User: The target is an SDR family oxidoreductase from Gammaproteobacteria.

Target sequence: MDLNLGQSRAIVTGGSRGIGRAIVEGLTSEGCRVEYCARSLPATKPSGSASSTAVQGTAVDLEDSGSTLEWLERAINRLGGLDILVLNASAMAAGNTEEAWGTNYRLEIAALTRIVDAAGPHLLKTARERGDAAIVVIGSTSAASSRKRDAYGATKAALAHVAKGLSHELAAGGVRVNMVSPGPTYFPGGIWAQLEADDPEYVRTKAGEIPLGRMATPEEIANVVVFLCSRRARFVIGANITVDGGRSDRV

Starting nanobody, numbered sequentially: EVQLVESGGGLVQPGGSLRLSCAASRFLSSFDYTYWVRQAPGKGLEWVSEIESDTDTIKYPDSVKGRFTISRDNAKNTLYLQMNSLRPEDTAVYYCAAHNEDSGGEYRPNLYYRGQGTLVTVSS

Structure prediction before any mutation:
Amino acid sequence: MDLNLGQSRAIVTGGSRGIGRAIVEGLTSEGCRVEYCARSLPATKPSGSASSTAVQGTAVDLEDSGSTLEWLERAINRLGGLDILVLNASAMAAGNTEEAWGTNYRLEIAALTRIVDAAGPHLLKTARERGDAAIVVIGSTSAASSRKRDAYGATKAALAHVAKGLSHELAAGGVRVNMVSPGPTYFPGGIWAQLEADDPEYVRTKAGEIPLGRMATPEEIANVVVFLCSRRARFVIGANITVDGGRSDRV
Amino acid sequence: EVQLVESGGGLVQPGGSLRLSCAASRFLSSFDYTYWVRQAPGKGLEWVSEIESDTDTIKYPDSVKGRFTISRDNAKNTLYLQMNSLRPEDTAVYYCAAHNEDSGGEYRPNLYYRGQGTLVTVSS
């Protein structure tokens, strides 16, 4: 299947490591030009293309409205428009402290709202001119499970609600909005790799609790995201696709 | 910062019992997983019990199943390990640990914590 992404222009928030890095690499391997932001830039450029101009990274503090909007404007200008917006930045602030709630809100909900409000007109323009534009929001399987009070899971549930509302709001203008909700994902420098270095049997046990018998790679998550970004998904809106190897038992 | 402080270790004869405690500076229920690991002399870490917060599911490896019981008192913010029918091979430093599930978010600081440990010696 040809995803026909060779002329697409994409922005990815949180593109330096893990799933976000794999999304940048997946989009560039399909021929996209990609602008990404991160709190800090990685030592090696995340690119799936031999072209050195396929990807540009910028260090941005997403809690700072002014610098976020300035970066977004410059990135869209460098791209010459916008076909794809991937919202992957996450606070991951665990717990129930007032600070954890605030941090999750600012980086997940407030930052998303600012970025969508600023990027939305560009996506709508592209949808009118090219026939499609897409937003993909990275959620979490934690959004669907609430057996404890938890700022992270509650924020991801709110994010799912926001993404659904955006999908209805933007549909008439030809902009599709979908969510991808990953389960446990293994990558260098992530928690599972860190735990595995200390206690490999523990990590094997946790992986064995997943029906497919292992954790996802970031690339396996990114493949679903890249598909949803493409015209091959042009009738898919308002979806929340779980990519967790069958770990969740929600219907 | 999260601090985990273990106590209750000591010398015990084979067949004896000990109860370990882990005091935490932050709610243990705020972690996806809270658990005990041990390190026998000259060996790597071996997990010996776990509570998953979302389901309250408790798990043990075969080496300790039926002898060890993990529990948590949320009001005291304390994790416990009751160790019965102790054997010489249970001799180890026992650590309390906590971590969250990682779905690859890049703004995720400090996901894993482990205490300084408490020594358990099982010998005649």

Expert: All structures and binding effects here are predictions, not measurements, and may be mistaken.

User: What does E101Y do in the binder's CDR3?

Expert: The predicted effect is negative. An acid gives way to a bulky aromatic ring, but neither version has a reliable placement on the target, so contacts cannot explain the loss. The starting design remains the current lead.

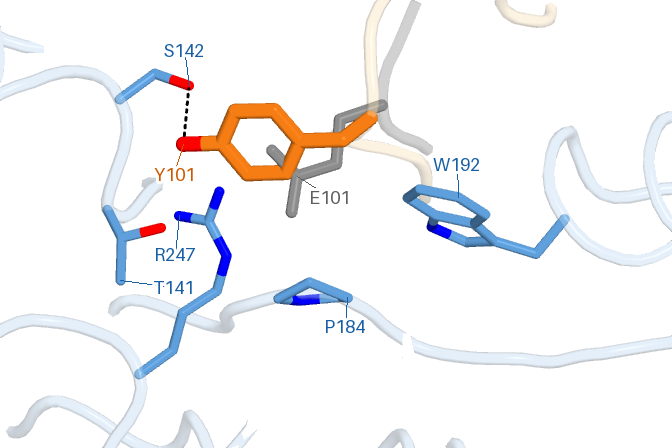
E101Y, with the old side chain gray, the new one orange, and target residues including W192 and R247 blue. In every panel, a dashed line is a polar contact in that particular model; the discussion ignores those that don't recur across predictions.

User: And Y107K, in the same loop?

Expert: This design is expected to be a weaker binder. It trades a ring for a flexible, positively charged chain. The binding mode is still uncertain, leaving the cause open.

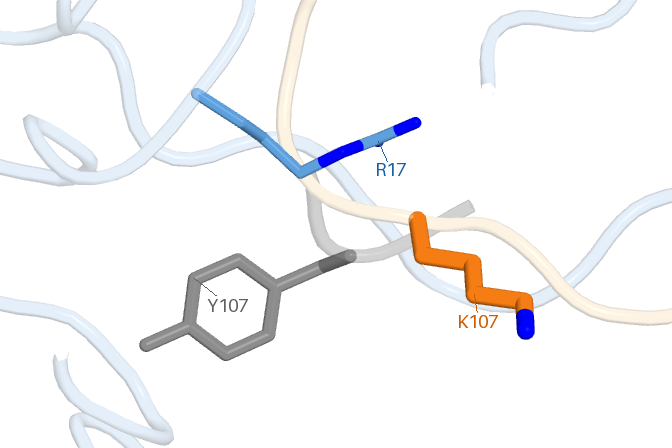
Y107K near target R17, with the old binder laid onto the new pose.

User: What about H99F/Y107S?

Expert: Predicted binding is about the same, so neither substitution is kept. CDR3 becomes more hydrophobic at 99 and loses a ring at 107. There are no dependable contacts to interpret, and the two effects could be small or could cancel.

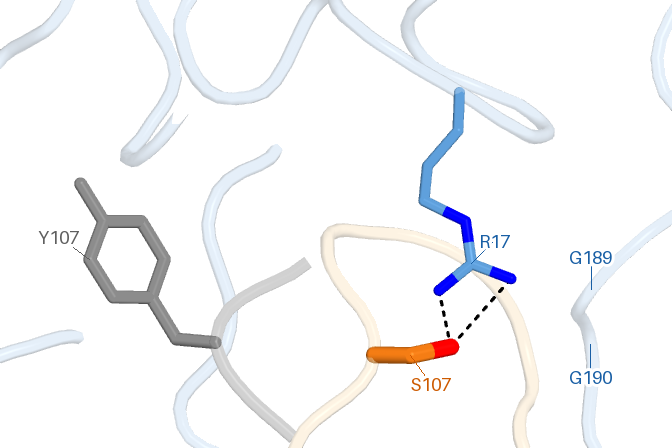
Y107S near target R17, G189 and G190, with the old binder overlaid on the new pose.

User: How does Y33D/D102T fare?

Expert: It is predicted to diminish binding. CDR1 swaps a ring for an acid while CDR3 loses an acid. With both changed together and no trustworthy pose, neither can be singled out.

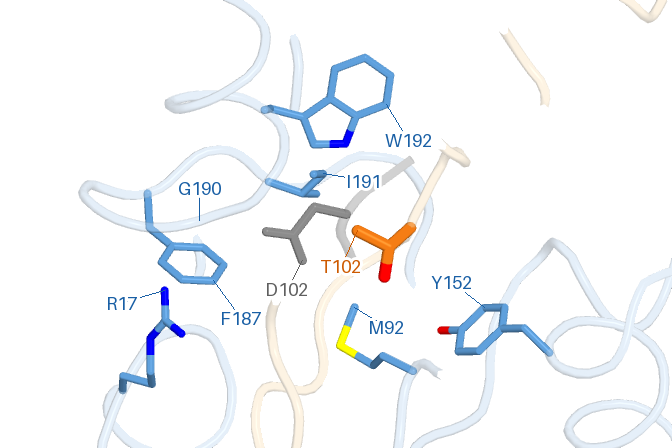
D102T among target residues including R17, M92, Y152 and W192.

User: What happens with E106N?

Expert: The predicted effect is neutral. The shorter, uncharged CDR3 side chain rests against target G14, whereas the glutamate could not be placed reliably. That contact brings no evident advantage, and the starting design is still the current lead.

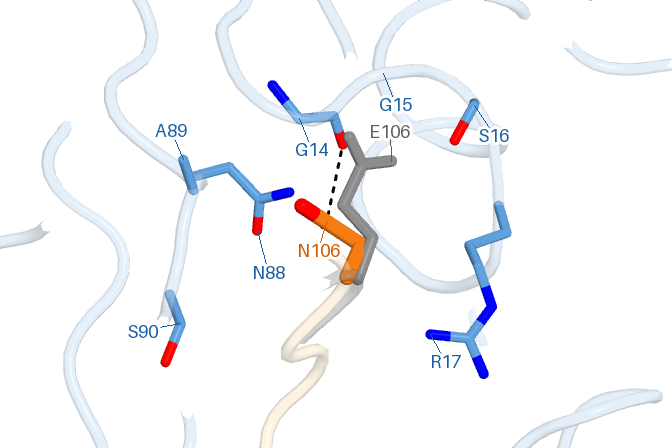
E106N beside target G14, G15, S16 and R17.

User: And S103G?

Expert: This substitution is predicted to boost binding greatly, and the design becomes the current lead. The uncertain placement gives way to a defined one, yet G103 itself only grazes target F187, G190 and I191. Its own contacts therefore explain little. Glycine has no side chain and allows unusual backbone angles, so it may let CDR3 bend into a shape that seats its neighbors.

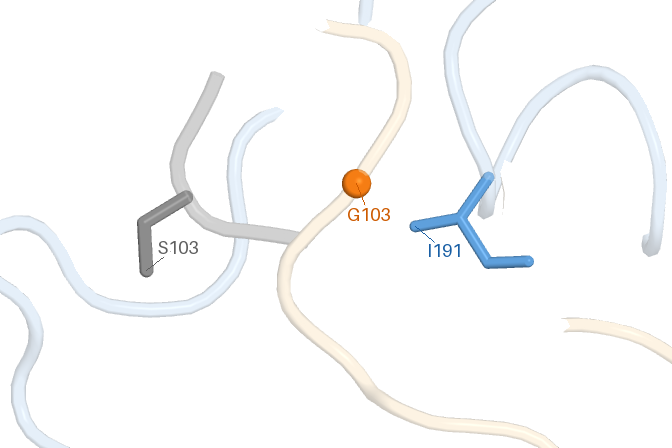
S103G near target I191, with the old binder superimposed on the new pose.

User: What does H99F/R108S do on that background?

Expert: The predicted effect is positive, and both CDR3 substitutions join the current lead. Binder H99 lay against target W192, L195 and Y202, hydrogen bonding to Y202. Phenylalanine gives up that bond but keeps those neighbors and adds target I191, a plausible match for this hydrophobic patch.

At 108, serine retains contact with target A91 and M92, loses arginine's packing and hydrogen bond with target Y152, and gains a backbone hydrogen bond to target R17. Elsewhere, binder S30 meets target G95, while binder E52 loses its salt bridge to target R247. The gain cannot be assigned to either substitution alone.

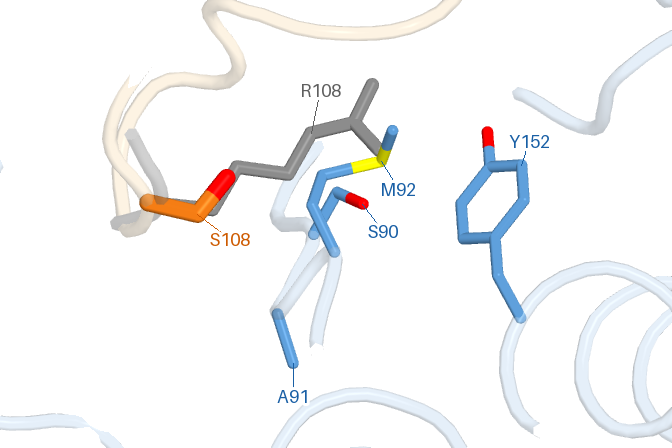
R108S with target S90, A91, M92 and Y152.

User: How about N100D?

Expert: This design is expected to be a much weaker binder. In CDR3, N100 only brushed target I191. The aspartate sits against target A94 and close to target D150, so repulsion between the acids is a likely cause. The pose also shifts, and binder Y33 leaves target K206 and R247 for L195 and D199. N100 stays.

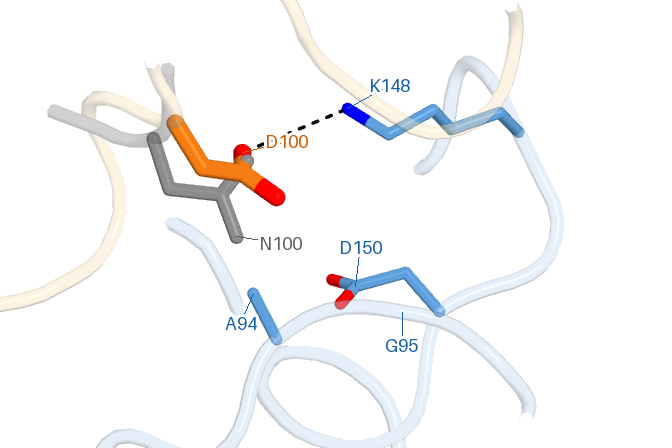
N100D with target A94, G95, K148 and D150.

User: What is the effect of F99M?

Expert: It is predicted to diminish binding, so F99 is retained. The ring spanned target I191, W192, L195 and Y202, while methionine reaches only W192. Binder Y112 also loses its packing against target I191 and Q194. Hydrophobicity alone seems insufficient here: a flat ring, whether histidine or phenylalanine, covers more of the patch.

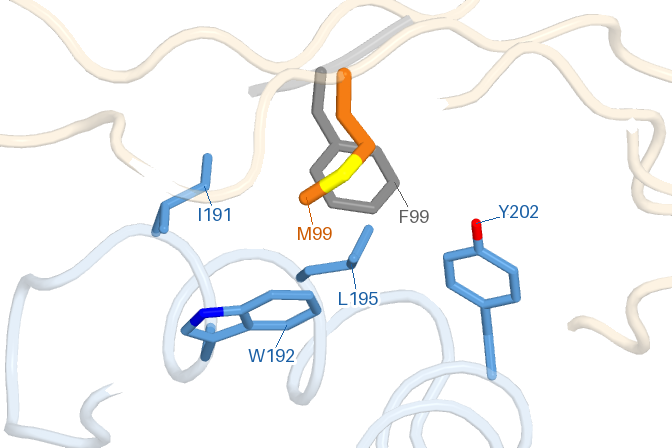
F99M with target I191, W192, L195 and Y202.

User: And S29Y, in CDR1?

Expert: Expected binding is essentially unchanged, and S29 stays. Tyrosine leans on target K148, which serine hardly reached. Binder S108 gains a hydrogen bond to the backbone of target M92, while binder D102 loses its packing on that residue. These changes may offset one another, or simply matter little.

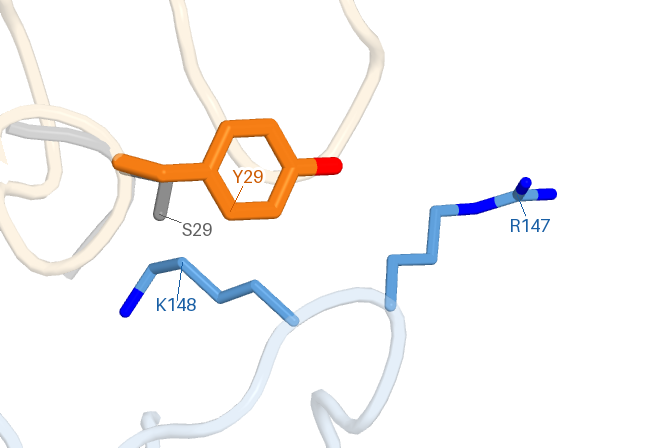
S29Y beside target R147 and K148.

User: What does G103A/Y107G do?

Expert: The predicted effect is strongly negative, and the current lead stands. Binder Y107 nestled against target A38, R39, L62 and A89 and hydrogen bonded to the backbone of A38, R39 and V60. Binder G103 lightly touched target M92 and I191. Neither replacement holds a consistent contact, and the binder shifts. Removing the tyrosine probably costs an anchor, but alanine could also hinder the loop's bend, and this design cannot separate the two.

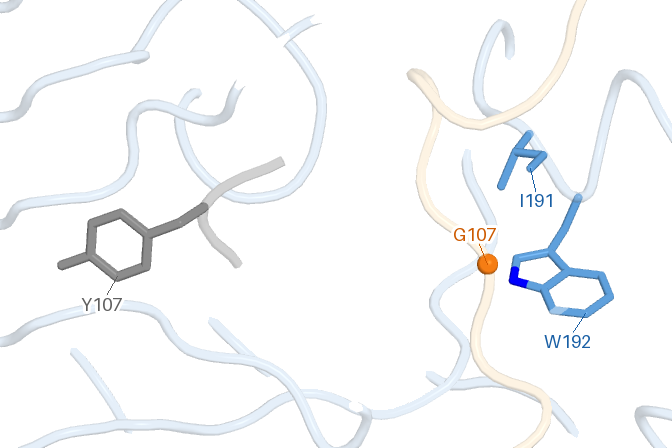
Y107G with target I191 and W192, the old binder laid onto the new pose.

User: How does E106D compare?

Expert: It is expected to be a stronger binder and becomes the current lead. Both acids contact target G14, S16 and A38 and hydrogen bond to S16. With the shorter chain, the bonds to the target backbone move from S16 and R17 to G15 and S16. Binder Y107 adds packing on target C37, and binder S108 on target S90, although S108 loses its backbone bond to target R17.

Backbone NH groups in glycine-rich loops often accommodate negative groups, and aspartate may fit this one more snugly. The earlier E106N had a different background, so it does not cleanly test the charge.

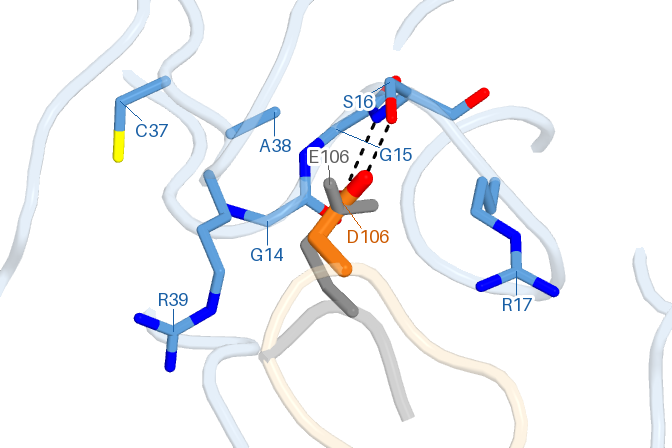
E106D with target residues including G14, G15, S16, R17 and A38.

User: What about Y33E?

Expert: This substitution is predicted to diminish binding sharply and is not kept. In CDR1, Y33 lay along target K206 and hydrogen bonded to target R247. Glutamate might seem suited to those positive residues, yet the binder can no longer be placed reliably. The ring's shape may matter, or another acid may be unwelcome near binder E50 and E52.

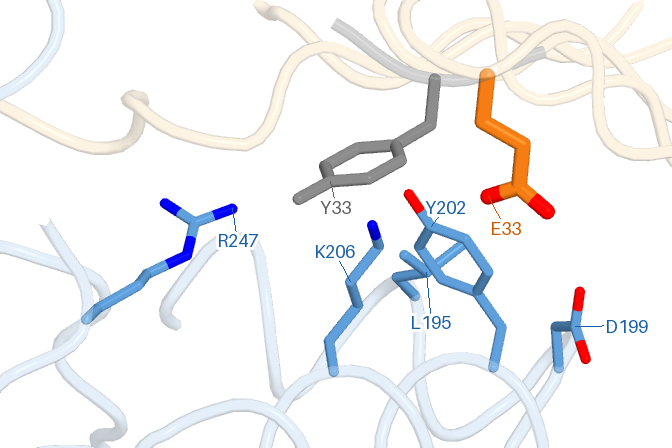
Y33E with target L195, D199, Y202, K206 and R247.

User: And G103T?

Expert: A much weaker binder is expected, so G103 stays. Glycine skimmed target M92, F187, G190 and I191, and threonine makes similarly faint contact with target I19, M92, Y152 and F187. Elsewhere, binder D102 gains a salt bridge to target R17, but binder D56 loses one to target R147, and binder E52 approaches the like-charged target E209. The branched side chain may distort CDR3, consistent with glycine also outperforming serine here.

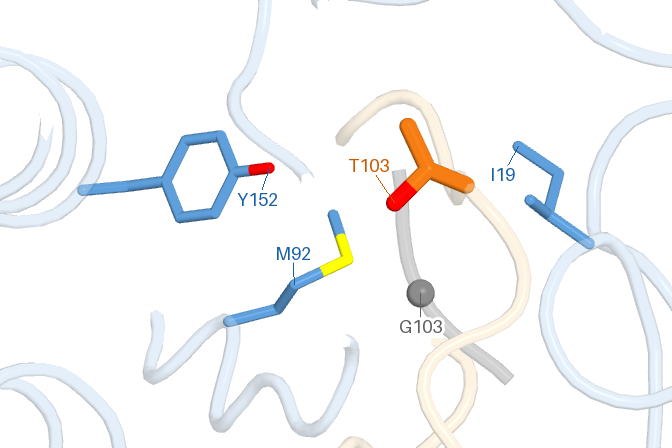
G103T with target I19, M92 and Y152, the old binder overlaid on the new pose.

User: Which design comes out best overall?

Expert: The one carrying H99F/S103G/E106D/R108S, which has a confidently modelled interface and is predicted to bind far better than the start.

Its sequence: EVQLVESGGGLVQPGGSLRLSCAASRFLSSFDYTYWVRQAPGKGLEWVSEIESDTDTIKYPDSVKGRFTISRDNAKNTLYLQMNSLRPEDTAVYYCAAFNEDGGGDYSPNLYYRGQGTLVTVSS

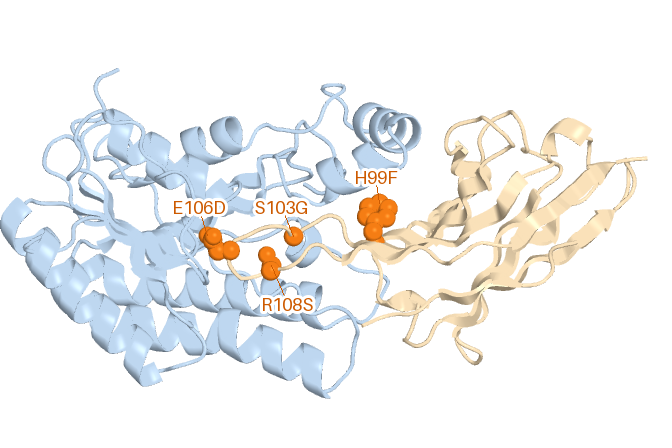
The whole complex, with the target pale blue, the binder pale orange, and side chains that differ from the start as orange spheres.

User: What does this target want from a binder?

Expert: The predictions favor glycine at binder position 103, probably so that CDR3 can bend to reach separate surfaces. On one, a short acid at 106 bonds to the target's G15 and S16 backbone, and tyrosine at 107 combines packing with hydrogen bonds around target A38, R39 and V60. On the other, phenylalanine at 99 covers target I191, W192, L195 and Y202. Serine at 108 is compatible, though its benefit is not isolated, and neither is that of Y107.

Outside CDR3, the predictions favor tyrosine at 33 against target K206 and R247. Modelled salt bridges also link binder D32, E50 and D56 to target K148, K206 and R147 respectively, and binder E52 and E101 to target R247, though their individual worth is unknown.

They disfavor serine or threonine at 103, methionine at 99, an acid at 33, an acid at 100 near target D150, and the G103A/Y107G pair. Extra bulk at 29 brings no predicted gain.